Side-chain replacements in a nanobody against a DUF4183 domain-containing protein

The starting design is a 122-residue nanobody that rests against its target, a DUF4183 domain-containing protein, mainly through its CDR3 loop. All structures and binding effects described here are computed, and experiments would be needed to confirm them.

Target sequence: MAIIKPFLASRRFAATLSAGTGTGAAFAVAATSFTNDTGAAATAFPSSFAYYNLYINGVLQTGDTSTITTTNVTIPGGDALDGATPILIEFVIT

Starting nanobody sequence: QVQLQESGGGLVQAGGSLRLSCAASGRTSSIANMGWFRQAPGKEREFVAAVDWKSGITYNADSVKGRFTISRDNAKNTVSLQMNSLKPEDTAVYYCAAEEPVRRSGPLFQYWGQGTQVTVSS

Backbone model:
Amino acid sequence: MAIIKPFLASRRFAATLSAGTGTGAAFAVAATSFTNDTGAAATAFPSSFAYYNLYINGVLQTGDTSTITTTNVTIPGGDALDGATPILIEFVIT
Amino acid sequence: QVQLQESGGGLVQAGGSLRLSCAASGRTSSIANMGWFRQAPGKEREFVAAVDWKSGITYNADSVKGRFTISRDNAKNTVSLQMNSLKPEDTAVYYCAAEEPVRRSGPLFQYWGQGTQVTVSS
């Protein structure tokens, strides 16, 4: 029997709320508006991950406050926050 | 809930073209994106192209940009992938995939077809 060490990776994407579009329940930030871990503009979010963590102004959000696809994150009500507010999404990959 | 069926694969000479099609059926009203992935033998499955179902905005992997065009037909719940200037490196099983938005937990692209083989000979 071989023992295999767990594999975990983190991929992070950063933007500000000023990059979002829409209002209210439709407020969303496109994946292409984020900067990825290489410092480059992202092209899409990862499609294979265990879970993601959304931080708004450094504060981890509960799962009910956002939804995500490969092309955007939807944050209902994010249009009411200051546009300079930083956001970060961490994908935990196994 | 959502069933995907690919068609249009086959054998083609390098430099040639193929058009793949994918029909979605079932509970399709919550689909956010549909697209294509491919997997060559011994390699990981890779993203090819996707289209946002509501806006029609398209996304392509760098390796196929300029050569492949994804399009949708809302009336028929289908997406198509027009593949031009095909190279032997494009040989793979092509999978149609669809995704609904998720809260917290992955994966994305929760629905998959069975795949269609594309073979590009030199």
């Amino acid at each position: 029997m071989a023992i295999i060490k767990p594999f975990l990776a983190s991929r992070r994407f950063a933007a500000t709320l000023s990059a979002g579009t829409g209002t209210g329940a439709a407020f969303a930030v496109a994946a292409t508006s984020f900067t990825n871990d290489t410092g480059a503009a992202a092209t899409a979010f990862p499609s294979s991950f265990a879970y993601y963590n959304l931080y708004i102004n450094g504060v981890l959000q509960t799962g009910d406050t956002s939804t995500i696809t490969t092309t955007n994150v939807t944050i209902p009500g994010g249009d009411a926050l200051d546009g300079a507010t930083p956001i970060l999404i961490e994908f935990v990959i196994t | 809930q959502v069933q995907l069926q690919e068609s249009g694969g086959g054998l083609v000479q390098a430099g040639g073209s193929l058009r793949l099609s994918c029909a979605a059926s079932g509970r399709t009203s919550s689909i956010a994106n549909m697209g294509w992935f491919r997997q060559a033998p011994g390699k990981e499955r890779e993203f090819v192209a996707a289209v946002d179902w509501k806006s029609g905005i398209t996304y392509n992997a760098d390796s196929v940009k300029g050569r492949f065009t994804i399009s949708r037909d809302n009336a028929k719940n289908t997406v198509s992938l027009q593949m031009n200037s095909l190279k032997p490196e494009d040989t793979a099983v092509y999978y149609c995939a669809a995704e609904e938005p998720v809260r917290r937990s992955g994966p994305l692209f929760q629905y998959w077809g069975q795949g269609t083989q594309v073979t590009v000979s030199s």

Positions are counted straight along each chain, without an antibody numbering scheme. In the binder's CDR3, the backbones of V102, R104, G106 and L108 hydrogen-bond to the backbones of target I68, Y52, A50 and S47, respectively. Binder E99, P101, R103 and F109 lie along the target's threonine-rich stretch from T67 to T70. Binder N33 in CDR1 and Y59 in CDR2 meet target T71.

Each trial makes one replacement in the binder and is judged against the working design, meaning the best one so far.

1. Does L108R weaken the interaction between binder and target? Besides its backbone bond to target S47, this CDR3 leucine rests against target S47, F49, I68, T69 and T70. Yes, the predicted interaction weakens greatly, and L108 stays. The variant has no reliable modelled placement on the target, so its contacts cannot be read. A long, charged arginine is probably a poor substitute for a compact hydrophobic group beside F49 and I68.

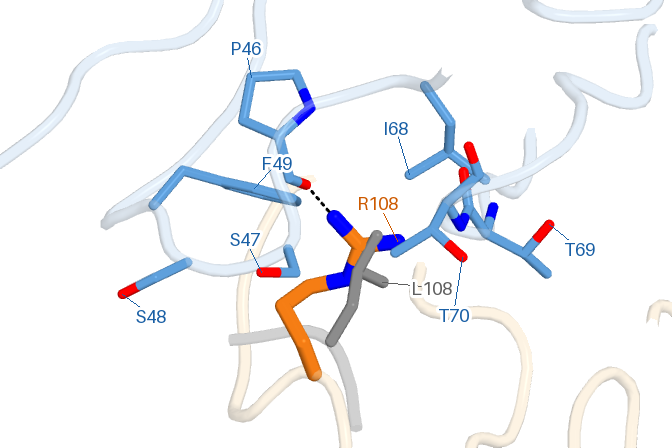
L108R is shown with target S47, F49, I68, T69 and T70, with the old side chain in gray, the new one in orange and target residues in blue. Each close-up shows one of several predicted models, with close polar atoms joined by dashes; some don't hold up in repeat predictions, and the text doesn't count them.

2. Is R103F an affinity-raising replacement? Binder R103, in CDR3, hydrogen-bonds to the backbone of target D64 and lies against target T67. No, it sharply reduces predicted affinity, and the arginine is kept. How the variant would sit is uncertain. Phenylalanine has no side-chain hydrogen-bond donor, so a plausible explanation is that it cannot hold the end of the target's short helix as arginine does.

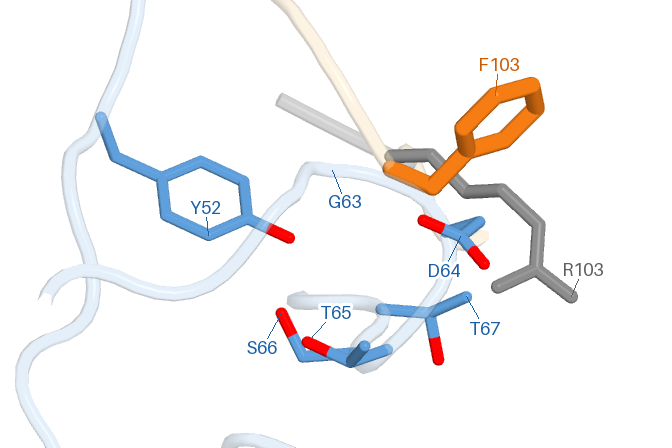
R103F is shown with target Y52 and the stretch from G63 to T67.

3. Could you tell me whether E100P improves affinity for the target? Binder E100, in CDR3, only grazes target I68. No, predicted affinity drops steeply, and the working design is unchanged. No dependable binding arrangement emerges, and so faint an original contact does not explain the loss. Proline restricts backbone angles and removes a backbone NH, so it may distort the loop between the interface residues E99 and P101.

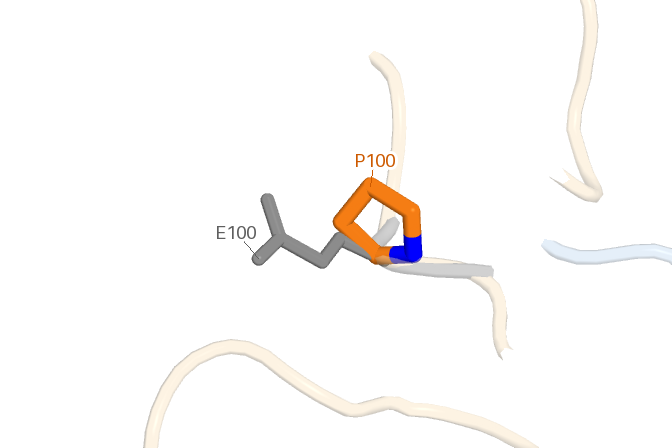
E100P is shown alone, as no target residue is close enough to be drawn.

4. Is S105Y harmful or helpful? This CDR3 serine makes only glancing contact with target F49, A50 and Y51. Helpful, the prediction suggests, and by a large margin, so S105Y enters the working design. The new tyrosine packs against target Y51, and binder R103 gains a hydrogen bond to the backbone of target S66. The likely reason for the gain is that a broad ring covers aromatic surface that serine is too small to use, perhaps steadying the loop as well.

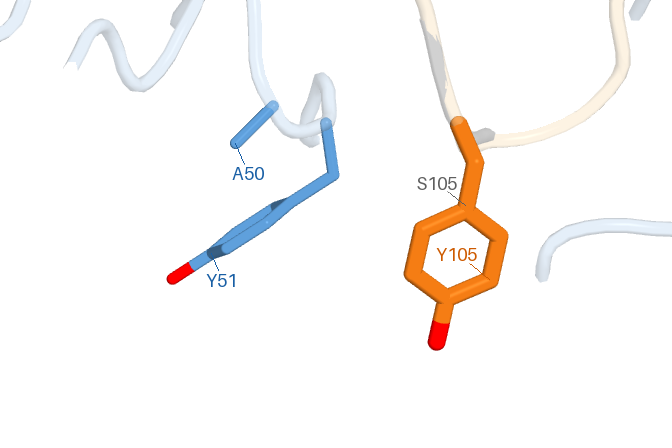
S105Y is shown with target A50 and Y51.

5. Does E99Q loosen the binder's hold on the target? Binder E99, near the start of CDR3, lies against target T69 and T70 and hydrogen-bonds to both the backbone and side chain of T70. Yes, the modelled hold is far weaker, and E99 remains. Glutamine keeps the hydrogen bonds and the T69 contact but no longer packs against T70. Binder N33 loses its bond to target T71 and binder F109 its contact with T70, while binder D52 moves against T71. The neutral amide may be a poorer partner for T70 than a carboxylate, unsettling the neighbouring contacts.

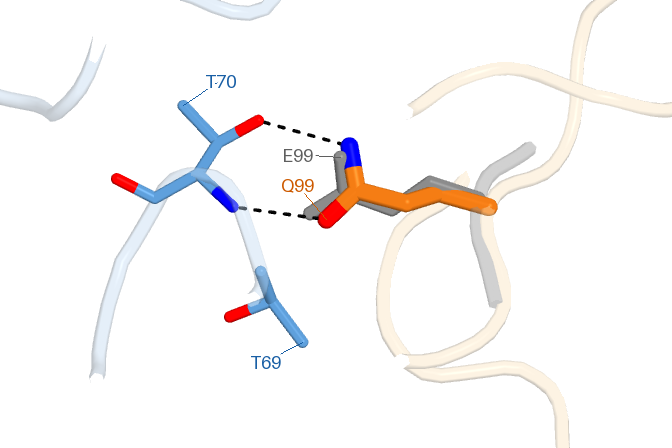
E99Q is shown with target T69 and T70.

6. Does N33H bring a gain in affinity? Binder N33, in CDR1, hydrogen-bonds to target T71. No, it lowers predicted affinity, and the asparagine is retained. Histidine touches T71 without forming the hydrogen bond, and binder F109 loses contact with target T70. The bulkier ring seems unable to put a polar atom where the small amide does.

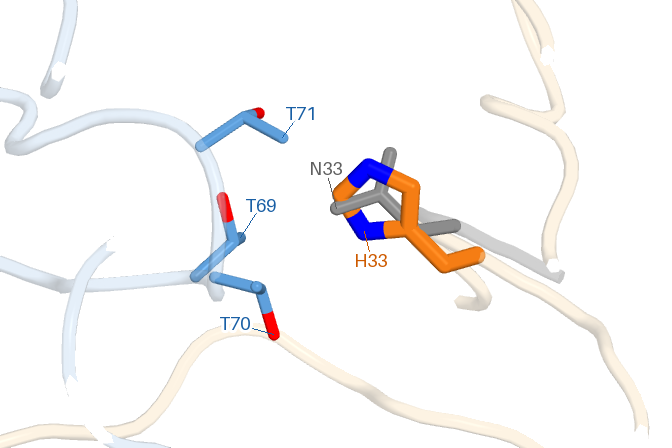
N33H is shown with target T69, T70 and T71.

7. Can you say whether L108G improves affinity? In the working design, binder L108 bonds to the backbone of target S47 and nestles against S47, F49, T69 and T70. No, computed affinity falls a long way, and the replacement is set aside. Glycine merely brushes target S47, S48 and F49, and the backbone bond is gone, although binder F37 now touches S47. Taken with L108R, this suggests that the site needs a hydrophobic side chain of suitable size, which may also hold the backbone in place.

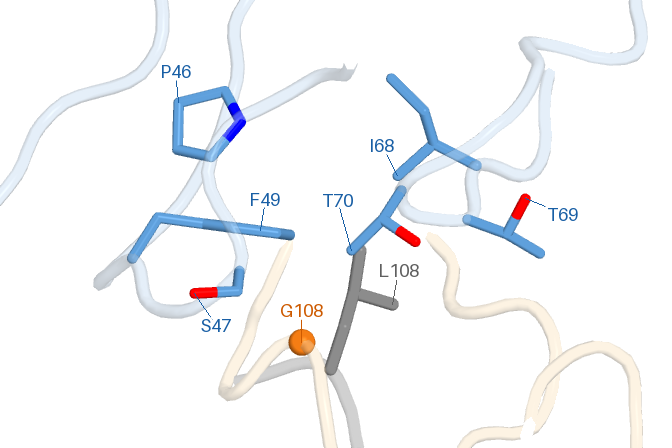
L108G is shown with target S47, F49, I68, T69 and T70.

8. Does D52E harm or help? Binder D52, in CDR2, sits at the very edge of contact with target T71 and N72. It helps, according to the prediction, and D52E joins S105Y in the working design. Glutamate both hydrogen-bonds to target T71 and packs against it. The charge is unchanged, so the benefit probably comes from the extra methylene group, which brings the carboxylate within reach of the threonine.

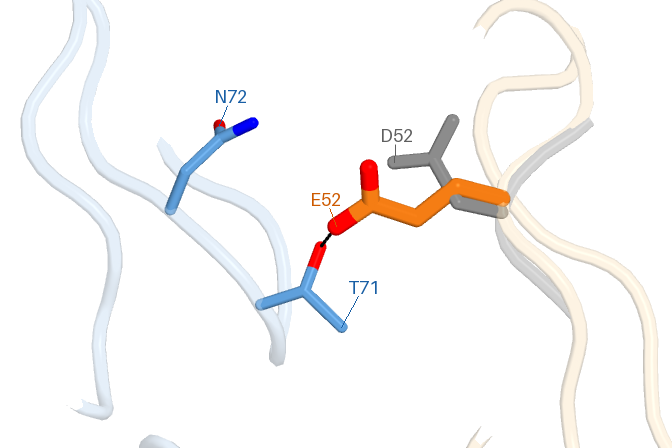
D52E is shown with target T71 and N72.

9. Does A32R weaken the interaction? Binder A32, in CDR1, scarcely reaches target T69. Yes, the predicted interaction is weaker, and alanine stays. Arginine does pack against T69, so the contacts alone do not account for the result. It gains no hydrogen bond to the target, and confining a flexible, charged side chain may cost more than the packing returns.

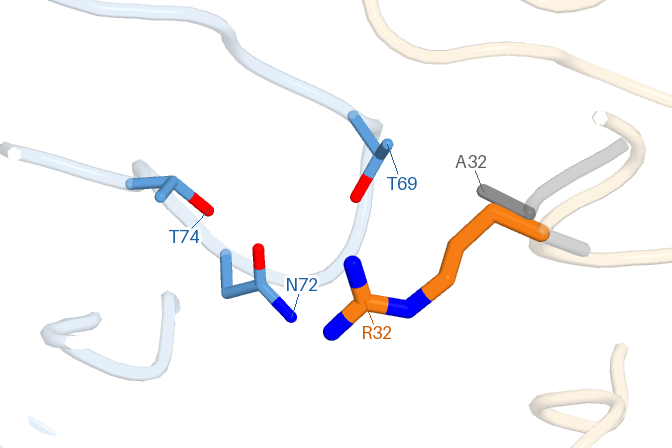
A32R is shown with target T69, N72 and T74.

10. Is G106F a gain-of-affinity replacement? Binder G106, in CDR3, pairs its backbone with that of target A50. No, it greatly reduces predicted affinity and is not adopted. The variant cannot be positioned on the target with confidence. Glycine permits close approach and unusual backbone angles, and a phenylalanine could interfere with either.

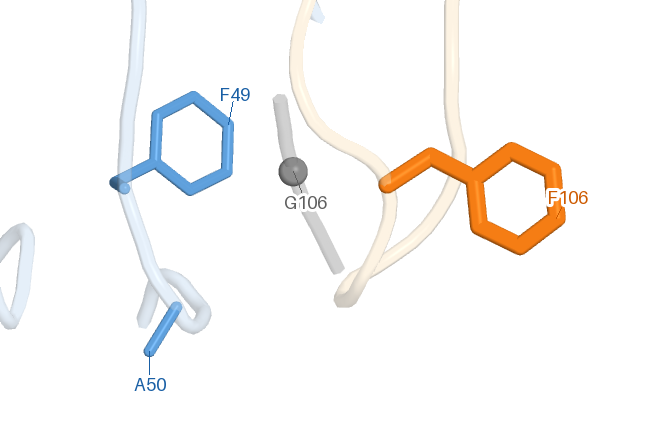
G106F is shown with target F49 and A50.

11. Could you tell me whether G106S improves affinity? The glycine being replaced is again the one bonded to the backbone of target A50. No, predicted affinity drops sharply, and G106 is kept. This variant also lacks a trustworthy bound model. Serine is small and polar, so the trouble seems to go beyond the bulk of an aromatic ring, and even a short side chain may be too much.

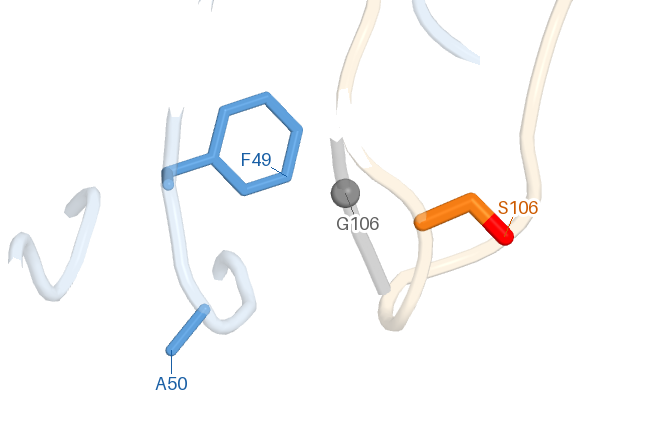
G106S is shown with target F49 and A50.

12. Is G106L harmful or helpful? It puts an aliphatic side chain on the binder residue that pairs with target A50. Harmful, apparently, with a large predicted loss, so the working design stands. The binding geometry is again unresolved. Leucine might seem a good match for nearby target F49, but hydrophobic character presumably cannot make up for a disturbed backbone fit.

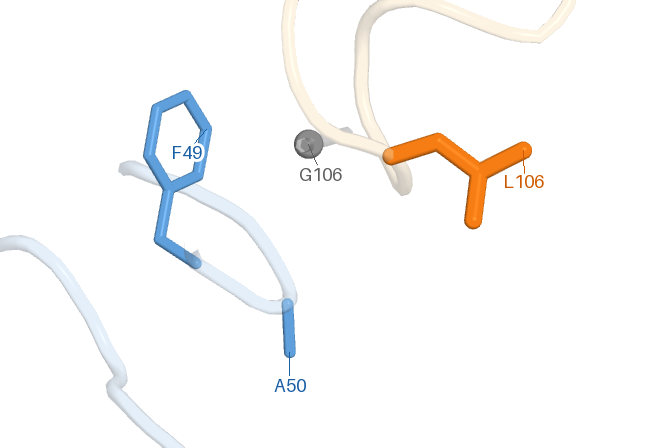
G106L is shown with target F49 and A50.

13. Does G106R weaken binding to the target? Here a long, positively charged side chain replaces the glycine opposite the backbone of target A50. Yes, predicted binding is much weaker, and glycine remains. No convincing arrangement of the complex is found. Arginine is flexible toward its tip, but it has the same first side-chain carbon as the other replacements, and that carbon may be the obstacle.

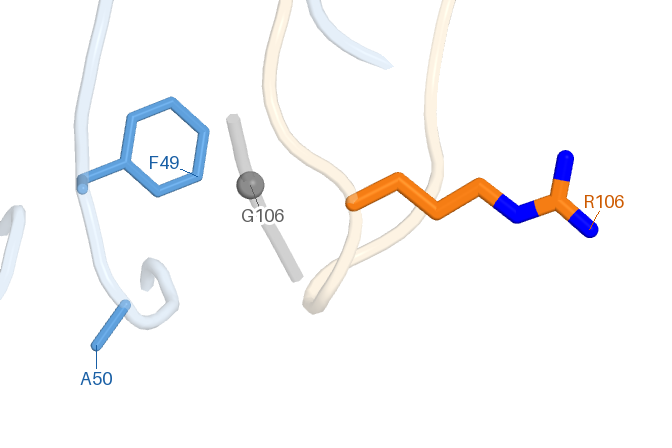
G106R is shown with target F49 and A50.

14. Does E99D raise affinity? Binder E99 packs against target T69 and T70 while hydrogen-bonding to the backbone and side chain of T70. No, it cuts predicted affinity substantially, and E99 is retained. Aspartate preserves the hydrogen bonds but loses the packing against both threonines. New contacts, from binder A32, N33 and Y59 to target T69, T71 and T32 respectively, do not compensate. Since glutamine keeps the length and aspartate keeps the charge, this position appears to need both together.

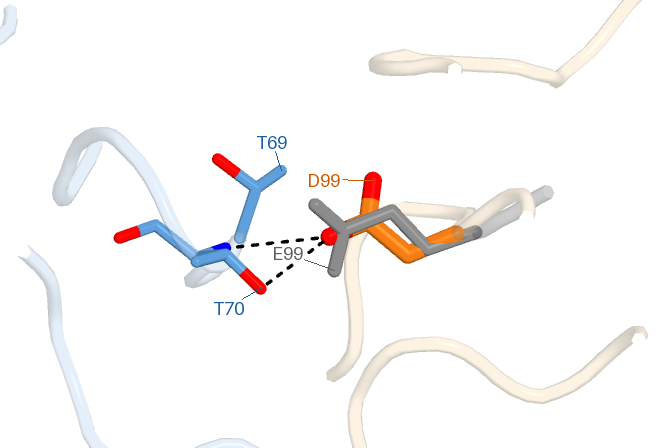
E99D is shown with target T69 and T70.

15. Can you say whether G106N improves affinity? It places a polar amide on the binder residue whose backbone bonds to target A50. No, computed affinity drops heavily, and the replacement is passed over. There is no reliable bound structure to inspect. Asparagine can often adopt backbone angles typical of glycine, so the result hints that lack of room matters here, though it does not rule out backbone strain.

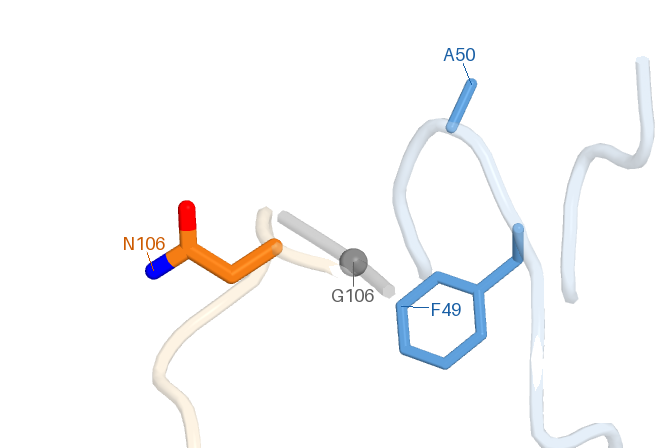
G106N is shown with target F49 and A50.

16. Does F109Y harm or help? Binder F109, in CDR3, lays its ring against target T70. It helps in the prediction, and F109Y is carried forward with S105Y and D52E. Tyrosine packs against the same threonine and shows no new hydrogen bond to the target, so the contacts leave the gain unexplained. The added hydroxyl may simply suit these polar surroundings while the ring keeps its role.

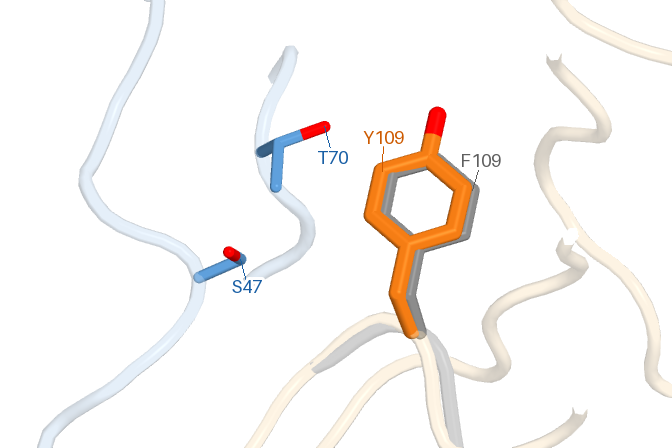
F109Y is shown with target S47 and T70.

17. Does V102L weaken the interaction? Binder V102, in CDR3, forms a backbone hydrogen bond with the backbone of target I68. Yes, the modelled interaction weakens, and valine stays. Leucine keeps that bond and adds packing against target F49 and I68, while binder R103 gains contact with target D64. However, the hydrogen bond from the backbone of binder R104 to the side chain of target Y52 is lost. The larger residue may nudge the loop out of position, trading a well-placed polar contact for less useful packing.

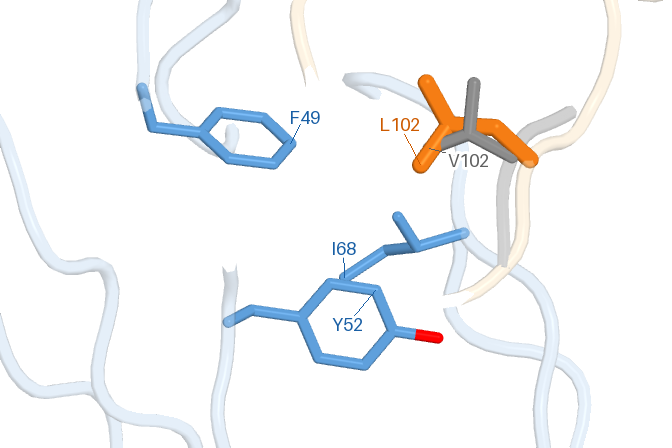
V102L is shown with target F49, Y52 and I68.

18. Is G106N a gain-of-affinity replacement now that the working design carries F109Y? Binder G106 still pairs with the backbone of target A50. No, it again reduces predicted affinity by a wide margin, and glycine is kept. This time the contacts can be read: asparagine only skims target F49 and A50, and the backbone bond is missing, although binder R103 gains contact with target D64. This supports the inference that a side chain at 106 prevents close backbone pairing.

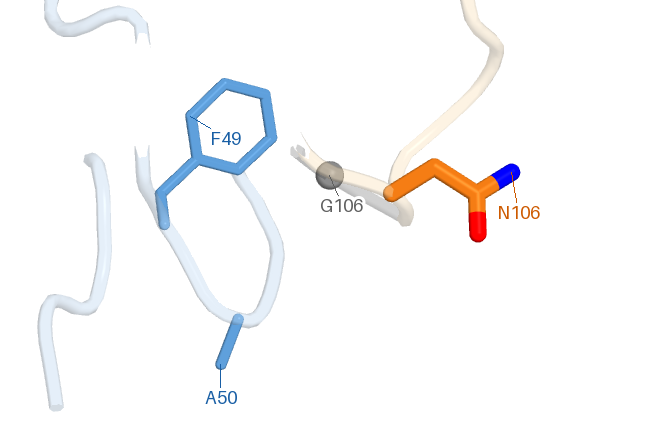
G106N is shown with target F49 and A50.

The best design overall is D52E+S105Y+F109Y. Its predicted binding is far better than that of the starting design, and its interface is modelled with confidence.

Final nanobody sequence: QVQLQESGGGLVQAGGSLRLSCAASGRTSSIANMGWFRQAPGKEREFVAAVEWKSGITYNADSVKGRFTISRDNAKNTVSLQMNSLKPEDTAVYYCAAEEPVRRYGPLYQYWGQGTQVTVSS

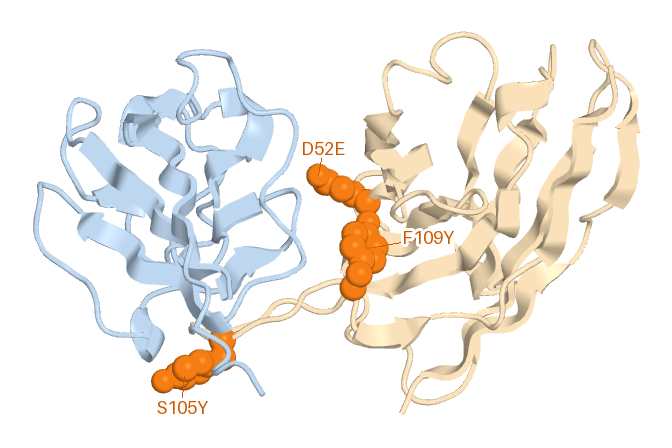
The whole final complex is shown with the target in pale blue, the binder in pale orange and the side chains of D52E, S105Y and F109Y as orange spheres.

The predictions favor a binder whose CDR3 keeps its backbone pairing with target I68, Y52, A50 and S47, through binder V102, R104, G106 and L108. Within that loop, they favor glycine at 106, valine over leucine at 102, and a hydrophobic leucine at 108 to sit among target F49, I68, T69 and T70. A tyrosine at 105, covering target Y51, gives the largest predicted gain. Arginine suits 103, where it bonds to the backbones of target D64 and S66. In the final model, binder R104 also reaches target Y51, N53 and G63, though no trial tests its side chain.

Around target T69 to N72, the predictions favor polar groups with the right reach. These are glutamate at binder 99 for T70, asparagine at 33 for T71, and glutamate at 52 for T71 and, in the final model, N72. Tyrosine is preferred to phenylalanine at 109, against T70, while the untested binder P101 and Y59 add packing against T69 and T71.

The changes predicted to weaken binding, and so to avoid, are every side chain tried at binder 106, arginine or glycine at 108, a shorter or neutral stand-in for E99, proline at 100, phenylalanine at 103, and the bulkier residues tried at 32, 33 and 102. Extra contact appears to help only in certain places, and it is most promising where the existing backbone pairing and hydrogen bonds stay intact.